# Computational Notebook: A Nanobody Against an ArsR Family Transcriptional Regulator from Burkholderiales

Target, ArsR family transcriptional regulator: MNEVDIVKALSALAQPVRLEMFRALTGAGRAGMTPGTMAQTLRVSPTALSFHLKELANSGLVTQERASRNIIYRSAPEEMNSILTFLSKHCCREIEEGAHADEDQAGMQ

Starting nanobody, the first working design (both chains numbered sequentially): QVQLQESGGGLVQAGGSLRLSCAASGTTLRIIIMGWYRQAPGKEREFVAAIGDGGSTDYADSVKGRFTISRDNAKNTVYLQMNSLKPEDTAVYYCAVEAAYGGSYETYRYWGQGTQVTVSS

Here is the predicted structure of the unmutated complex.
Amino acid sequence: MNEVDIVKALSALAQPVRLEMFRALTGAGRAGMTPGTMAQTLRVSPTALSFHLKELANSGLVTQERASRNIIYRSAPEEMNSILTFLSKHCCREIEEGAHADEDQAGMQ
Amino acid sequence: QVQLQESGGGLVQAGGSLRLSCAASGTTLRIIIMGWYRQAPGKEREFVAAIGDGGSTDYADSVKGRFTISRDNAKNTVYLQMNSLKPEDTAVYYCAVEAAYGGSYETYRYWGQGTQVTVSS
């Protein structure tokens, strides 16, 4: 994942509604969500939802799949992991050490 | 409250160009969508073009390839570049925005007063 892709992804998330949409899609897991479900759950107008989905999809953070009569949207966790890895290695010093007694090494904090 | 200030309308010959602009002002608004609608005499107002806060665009089929929408987020201003104008483009053009207050996800639509575009043959 290159720097241009990182900037696109961060820009897509730098909006309260798009951040909440991404969190909702992540929570839905592999089942994903339809636009109708997202609009009801987040109380976002259909017009605004359409533009938000375009931004998330263009950034690579969200994928879409046509399933019968519906379009299913899902978060792309590998893209999010790449962003976190990039930020950890290039914008923050490595501060976690494996020397602590606590086994809490899952995910970035 | 949002206030919309439209400009750039006028009379132009077929094949010509015009650029419309609309500046939005208000208190602490998050402007999500900025766009243009038009209404010809005796017809209903119709969608022309819109642009989201991330730069994604949408156009009516009748204007694709001829009209280009853009926005300057720092100025809260939307522009509509209209090229290859036809007499059928004659209408009052209305700026429209969808905006939200504070942290609310609910948006409200606000309309400008309109600017006349007349394309003579």

Every structure and every binding outcome below is a computer prediction; none has been measured.

## Trial 1: p.Ile33Val

The mutation is p.Ile33Val, in CDR1. In the working design, the binder's Ile33 lies against Thr47, Ala48 and Phe51 of the target, a largely nonpolar patch on a helix.

In the p.Ile33Val variant, recognition of the target is predicted to be improved over the working design. Val33 keeps all three neighbors, while Ser56, Thr107 and Arg109 of the binder gain hydrogen bonds to target Asn58, Ser45 and Thr47. A likely reason is that the slightly smaller side chain still covers the patch and lets the surrounding loops settle better. Val33 enters the working design.

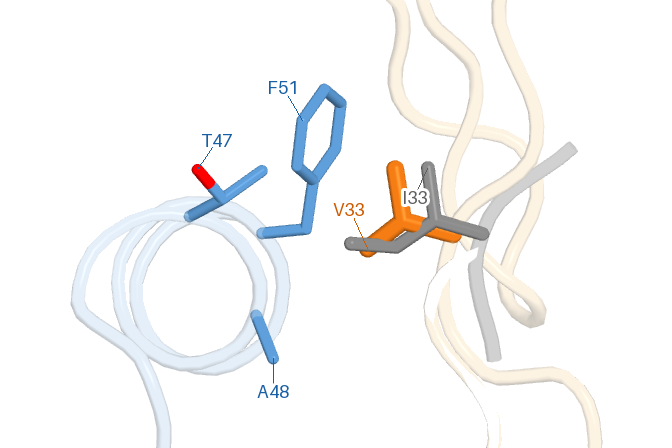
Close-up of p.Ile33Val with target residues Thr47, Ala48 and Phe51; the old side chain is gray, the new one orange and the target blue. Each close-up shows one of several predicted models, with close polar atoms joined by dashes; only those that persist from model to model count as bonds in the text.

## Trial 2: p.Arg30Gly, p.Gly52Ser and p.Gly54Ala

Three mutations come together: p.Arg30Gly in CDR1, and p.Gly52Ser and p.Gly54Ala in CDR2. The old residues make only marginal contact with the target, Arg30 with Gln15, Gly52 with Phe51 and Gly54 with Glu55.

What the triple variant does to predicted binding, relative to the working design, is reduce it, and by a large margin. The model finds no reliable placement for the binder, so there are no new contacts to read. The slight contacts of the old residues do not explain so large a loss, and the three mutations cannot be separated. The working design is unchanged.

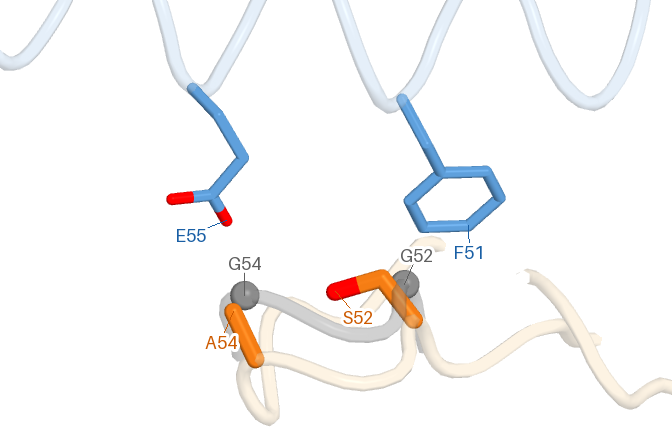
Close-up of p.Gly52Ser and p.Gly54Ala with target residues Phe51 and Glu55.

## Trial 3: p.Asp53Phe, p.Glu98Met and p.Glu106Asp

The mutations are p.Asp53Phe in CDR2, with p.Glu98Met and p.Glu106Asp in CDR3. Asp53 forms a salt bridge with the target's Arg18, and Glu106 forms one with Arg43. Glu98 hydrogen-bonds to Ser45 and rests on Thr47.

The triple variant is annotated, by prediction, as strongly affinity-lowering. No dependable pose emerges. Two of the three changes remove a negative charge and the third shortens an acid, so weakened pairing with the target's arginines is a plausible cause, though no single mutation can be blamed. None is kept.

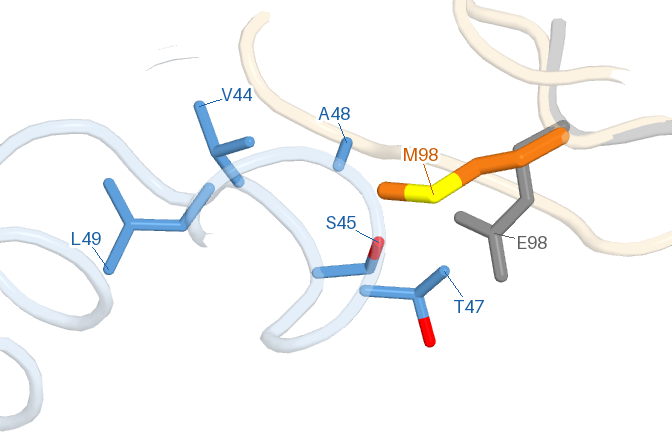
Close-up of p.Glu98Met, laid onto the earlier design's pose, with target residues Val44, Ser45, Thr47, Ala48 and Leu49.

## Trial 4: p.Thr57Ala, p.Asp58Asn and p.Glu98Asp

Here p.Thr57Ala and p.Asp58Asn fall in CDR2 and p.Glu98Asp in CDR3. Thr57 uses its backbone to hydrogen-bond with target Lys54, Asp58 lies against Phe51, and Glu98 bonds to Ser45 and touches Thr47.

Carrying these three mutations, the binder is predicted to form an interaction with the target that is far weaker than that of the working design. The variant cannot be placed with confidence. Aspartate is shorter than glutamate and may not reach Ser45 as well, but the other two changes could matter as much. The working design stands.

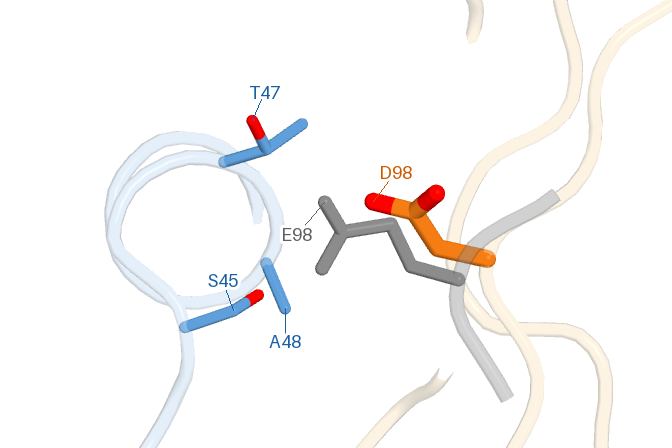
Close-up of p.Glu98Asp with target residues Ser45, Thr47 and Ala48.

## Trial 5: p.Ser56Asp, p.Tyr105Arg and p.Arg109Lys

The mutations are p.Ser56Asp in CDR2, and p.Tyr105Arg and p.Arg109Lys in CDR3. Ser56 sits on Lys54 and hydrogen-bonds to Glu55 and Asn58 of the target. Tyr105 lies against Val17 and Glu20, and Arg109 hydrogen-bonds to Thr47.

In the triple variant, recognition of the target is predicted to be poorer than in the working design, a plain loss rather than a drastic one. Again the pose is unreliable. Asp56 would bring a negative charge close to the target's Glu55, which probably repels it; how much the other two contribute is unknown. None is carried forward.

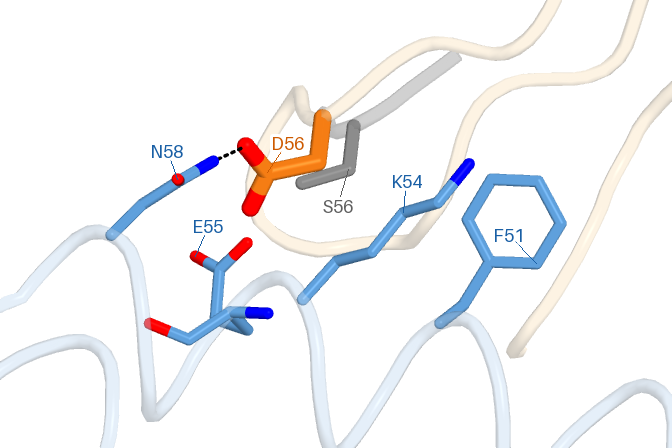
Close-up of p.Ser56Asp with target residues Phe51, Lys54, Glu55 and Asn58.

## Trial 6: p.Gly54Asn, p.Ser56Phe and p.Gly102Arg

Two mutations, p.Gly54Asn and p.Ser56Phe, are in CDR2, and p.Gly102Arg is in CDR3. Gly54 only grazes target Glu55. Ser56 rests on Lys54 and hydrogen-bonds to Glu55 and Asn58. Gly102 has no steady contact with the target.

What the triple variant does to predicted binding, relative to the working design, is improve it. Asn54 now hydrogen-bonds to Ser11 and Glu55, and Phe56 spreads over Phe51, Lys54, Glu55 and Asn58. Arg102 still touches nothing steadily. Asp53 exchanges its salt bridge with Arg18 for a hydrogen bond to Gln15. The broad aromatic surface of Phe56 probably helps, but the gain belongs to the set. All three mutations join the working design.

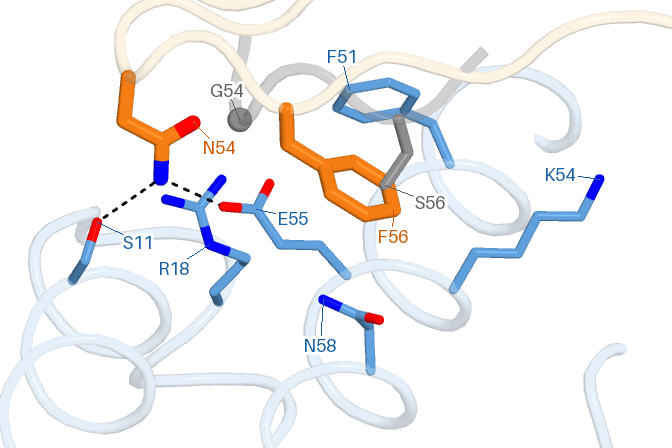
Close-up of p.Ser56Phe and p.Gly54Asn with target residues Ser11, Arg18, Phe51, Lys54, Glu55 and Asn58.

## Trial 7: p.Phe56Ser, p.Glu98Asp and p.Arg109Gln

The mutations are p.Phe56Ser in CDR2, and p.Glu98Asp and p.Arg109Gln in CDR3. Phe56 covers Phe51, Lys54, Glu55 and Asn58 of the target, Glu98 lies against Ala48, and Arg109 hydrogen-bonds to Thr47.

The triple variant is annotated, by prediction, as strongly affinity-lowering. The model no longer offers a trustworthy pose. Serine is too small to replace the aromatic contact of Phe56, which may account for part of the loss, though the CDR3 changes remain entangled with it. The working design keeps its residues.

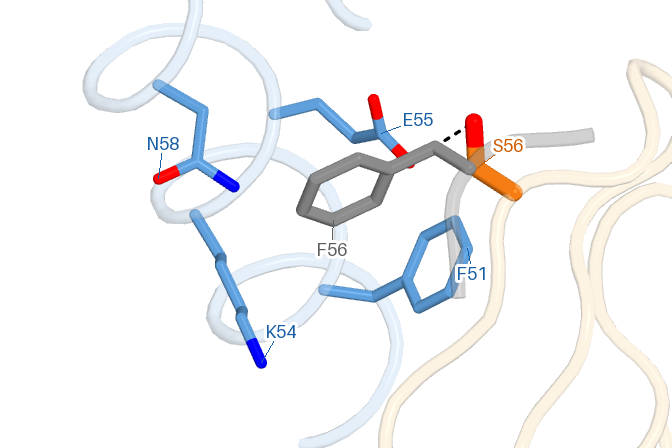
Close-up of p.Phe56Ser with target residues Phe51, Lys54, Glu55 and Asn58.

## Trial 8: p.Tyr105Ser

The single mutation is p.Tyr105Ser, in CDR3. Tyr105 lies against the target's Pro16, Val17, Glu20 and Leu42.

Carrying p.Tyr105Ser, the binder is predicted to form an interaction with the target that is stronger than that of the working design. Ser105 touches only Pro16 and Glu20, so the contacts alone do not explain the gain. Perhaps a bulky aromatic ring fits this spot less comfortably than a small polar side chain. Ser105 is carried forward.

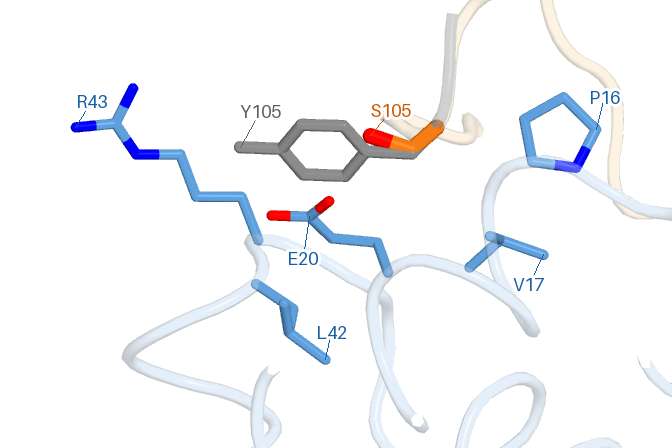
Close-up of p.Tyr105Ser with target residues Pro16, Val17, Glu20, Leu42 and Arg43.

## Trial 9: p.Val33Ile, p.Phe56Ser and p.Ser105Tyr

These mutations bring back three residues of the starting nanobody: p.Val33Ile in CDR1, p.Phe56Ser in CDR2 and p.Ser105Tyr in CDR3. Val33 now rests on target Phe51 alone, Phe56 spans Phe51, Lys54, Glu55 and Asn58, and Ser105 meets Pro16 and Glu20.

In the triple variant, recognition of the target is predicted to be much poorer than in the working design. No firm pose is found. Losing the wide contact of Phe56 is a reasonable suspect, but the trial tests the three only as a group. The working design is retained.

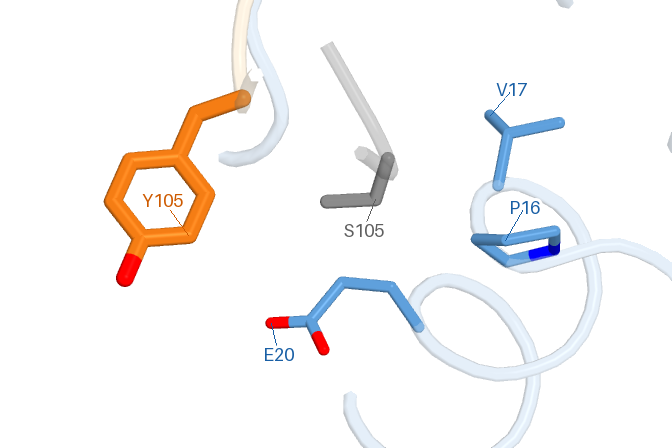
Close-up of p.Ser105Tyr, laid onto the earlier design's pose, with target residues Pro16, Val17 and Glu20.

## Trial 10: p.Gly52Leu

The mutation is p.Gly52Leu, in CDR2. Gly52 has no side chain and makes only slight contact with the target's Phe51.

What the p.Gly52Leu variant does to predicted binding, relative to the working design, is reduce it severely. The binder loses its confident placement. With a single mutation, the cause lies at this position: there is probably too little room for a large side chain so close to the target. Gly52 stays.

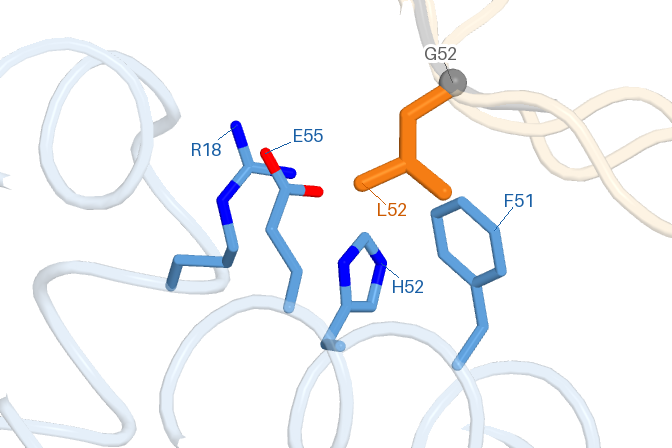
Close-up of p.Gly52Leu, laid onto the earlier design's pose, with target residues Arg18, Phe51, His52 and Glu55.

## Trial 11: p.Val33Ile, p.Asp58Asn and p.Arg109Gln

The mutations are p.Val33Ile in CDR1, p.Asp58Asn in CDR2 and p.Arg109Gln in CDR3. Val33 rests on target Phe51. Asp58 touches Phe51 and Lys54 and forms a salt bridge with Lys54. Arg109 both touches Thr47 and hydrogen-bonds to it.

The triple variant is annotated, by prediction, as affinity-lowering. Ile33 reaches Ala48, Phe51 and His52, and Gln109 keeps its hydrogen bond. Asn58 still touches Phe51 and Lys54, but it is uncharged and the salt bridge is gone, which is a likely part of the loss. The working design is unchanged.

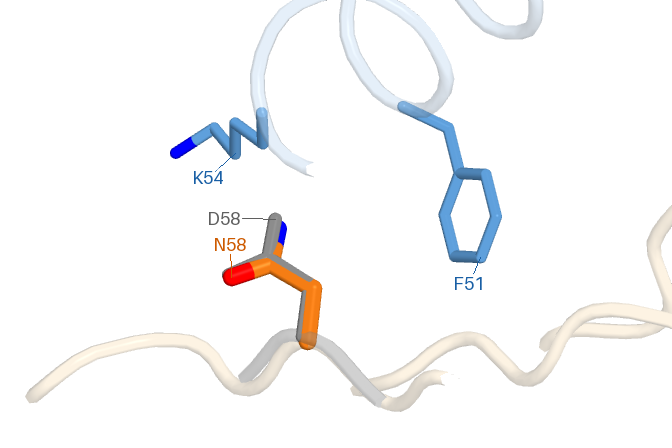
Close-up of p.Asp58Asn with target residues Phe51 and Lys54.

## Trial 12: p.Gly52Asn

The mutation is p.Gly52Asn, in CDR2, at the glycine that lies just beside target Phe51.

Carrying p.Gly52Asn, the binder is predicted to form an interaction with the target that is far weaker than that of the working design. No credible pose results. Asparagine is polar where leucine is greasy, yet both fail in the predictions, which points to size rather than polarity as the probable problem. Gly52 stays.

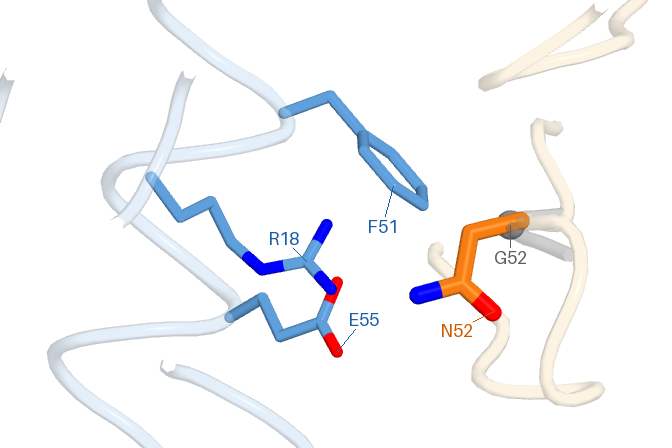
Close-up of p.Gly52Asn, laid onto the earlier design's pose, with target residues Arg18, Phe51 and Glu55.

## Trial 13: p.Asn54Gly, p.Phe56Ser and p.Arg109Leu

The mutations are p.Asn54Gly and p.Phe56Ser in CDR2, and p.Arg109Leu in CDR3. Asn54 hydrogen-bonds to Ser11 and Glu55 of the target, Phe56 covers Phe51, Lys54, Glu55 and Asn58, and Arg109 touches and hydrogen-bonds to Thr47.

In the triple variant, recognition of the target is predicted to be much poorer than in the working design. The binder shifts on the target. Gly54 barely meets Glu55, Ser56 keeps only Lys54 and Glu55, and Leu109 finds no steady partner. Asp53 regains its salt bridge with Arg18, which evidently does not compensate. Reduced contact from CDR2 is the likely trouble, although the mutations are not separated. None is kept.

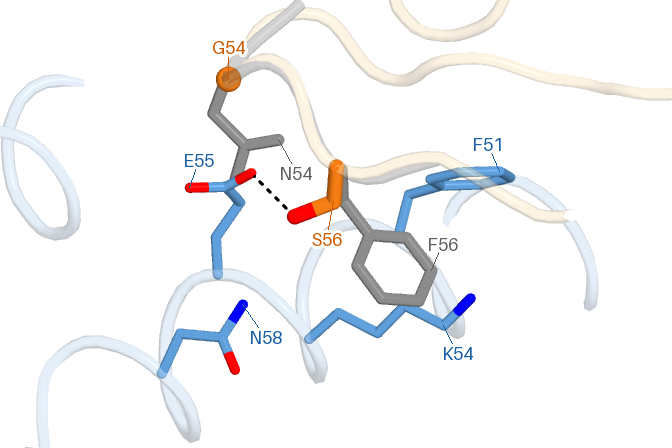
Close-up of p.Phe56Ser and p.Asn54Gly, with the old binder laid onto the new pose, and target residues Phe51, Lys54, Glu55 and Asn58.

## Trial 14: p.Val33Asn

The mutation is p.Val33Asn, in CDR1. Val33 lies against the target's Phe51.

What the p.Val33Asn variant does to predicted binding, relative to the working design, is reduce it. Asn33 still touches Phe51, so the contact survives while its character changes: a polar amide is probably a poorer match for an aromatic ring than a nonpolar side chain. Val33 remains.

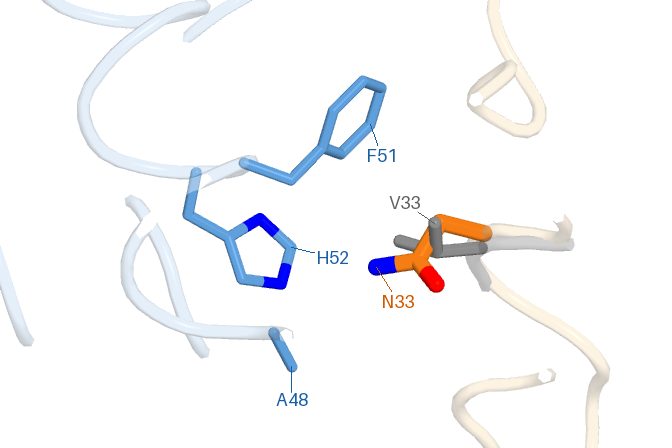
Close-up of p.Val33Asn with target residues Ala48, Phe51 and His52.

## Trial 15: p.Ser104Thr, p.Ser105Thr and p.Arg109Leu

All three mutations are in CDR3. Ser104 just brushes target Pro16, Ser105 lies against Pro16 and Glu20, and Arg109 touches and hydrogen-bonds to Thr47.

The triple variant is annotated, by prediction, as affinity-enhancing. Thr105 keeps both of its neighbors, and Thr104 has no steady contact. Leu109 gives up the hydrogen bond but lies against Ser45 and Thr47. Better nonpolar contact from Leu109 may contribute, though the trial cannot assign the gain. All three mutations enter the working design.

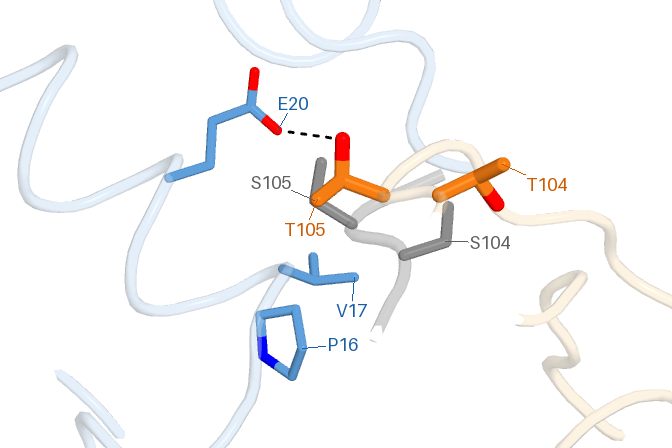
Close-up of p.Ser105Thr and p.Ser104Thr with target residues Pro16, Val17 and Glu20.

## Trial 16: p.Asp58Glu

The mutation is p.Asp58Glu, in CDR2. Asp58 touches Phe51 and Lys54 of the target and forms a salt bridge with Lys54.

Carrying p.Asp58Glu, the binder is predicted to form an interaction with the target that is far weaker than that of the working design. Glu58 still touches both residues, but the salt bridge is lost. The charge is the same, so the longer side chain probably places it badly. Asp58 stays.

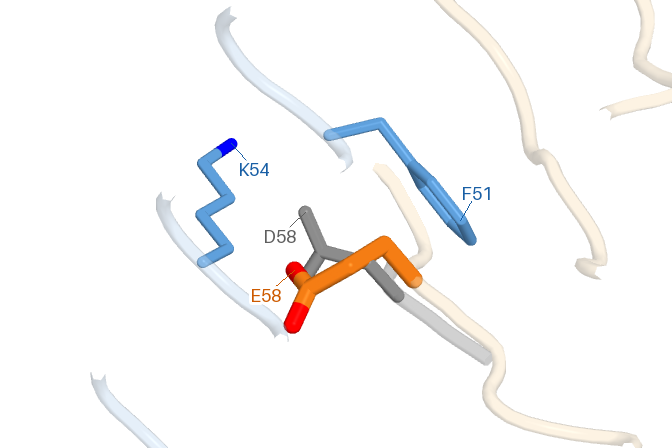
Close-up of p.Asp58Glu with target residues Phe51 and Lys54.

## Trial 17: p.Asn54Asp

The mutation is p.Asn54Asp, in CDR2. Asn54 hydrogen-bonds to Ser11, including its backbone, and to Glu55 of the target.

In the p.Asn54Asp variant, recognition of the target is predicted to be about equal to that of the working design. Asp54 gains a salt bridge with Arg18 but sits near Glu55, which carries the same charge. Attraction and repulsion plausibly cancel. With no gain, Asn54 is kept.

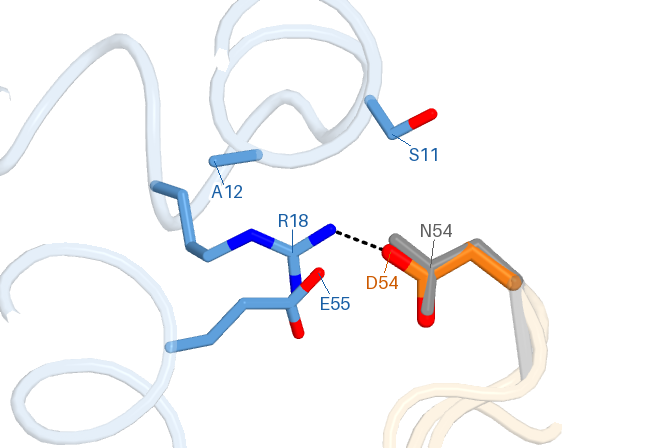
Close-up of p.Asn54Asp with target residues Ser11, Ala12, Arg18 and Glu55.

## The overall best design

The design from Trial 15 is the overall best, and its predicted binding is far better than that of the starting nanobody. It carries p.Ile33Val, p.Gly54Asn, p.Ser56Phe, p.Gly102Arg, p.Ser104Thr, p.Tyr105Thr and p.Arg109Leu.

Final nanobody: QVQLQESGGGLVQAGGSLRLSCAASGTTLRIIVMGWYRQAPGKEREFVAAIGDNGFTDYADSVKGRFTISRDNAKNTVYLQMNSLKPEDTAVYYCAVEAAYRGTTETYLYWGQGTQVTVSS

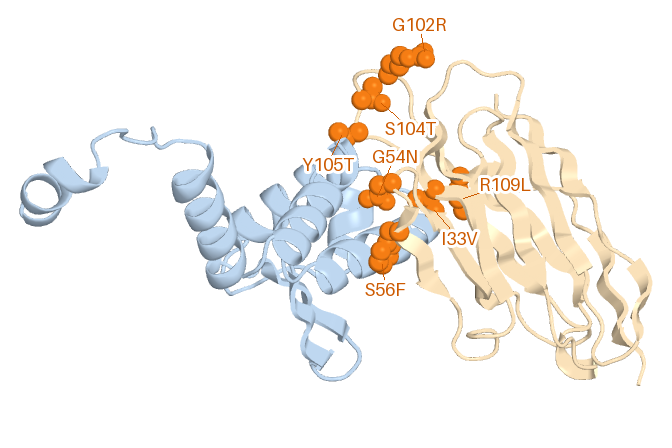
The whole final complex, with the target in pale blue, the binder in pale orange and the side chains that differ from the start as orange spheres.

## What this target wants from a binder

The predictions favor a binder that covers the target's Phe51 and pairs with the charges around it. At position 33, a compact nonpolar side chain suits Phe51: valine is preferred to isoleucine and to asparagine, each tested alone. Position 56 appears to want a broad aromatic residue, since every set that removes Phe56 does worse, though none isolates it. Position 58 wants aspartate, whose charge and length both seem to matter for Lys54. Position 52 should remain glycine.

Position 54 accepts asparagine or aspartate about equally. Position 105, near Pro16 and Glu20, favors a small hydroxyl side chain: serine alone beats tyrosine, and threonine is tolerated within a successful set. Glu98, by His52 and Ala48, and Glu106, paired with Arg43, are best left alone, although their replacements were tested only in company. Leucine at position 109 appears in both a better and a much worse set, so its value seems to depend on its surroundings.

What the predictions advise against is bulk at position 52, a polar residue at 33, a lengthened acid at 58 and, less certainly, a negative charge at 56 beside Glu55.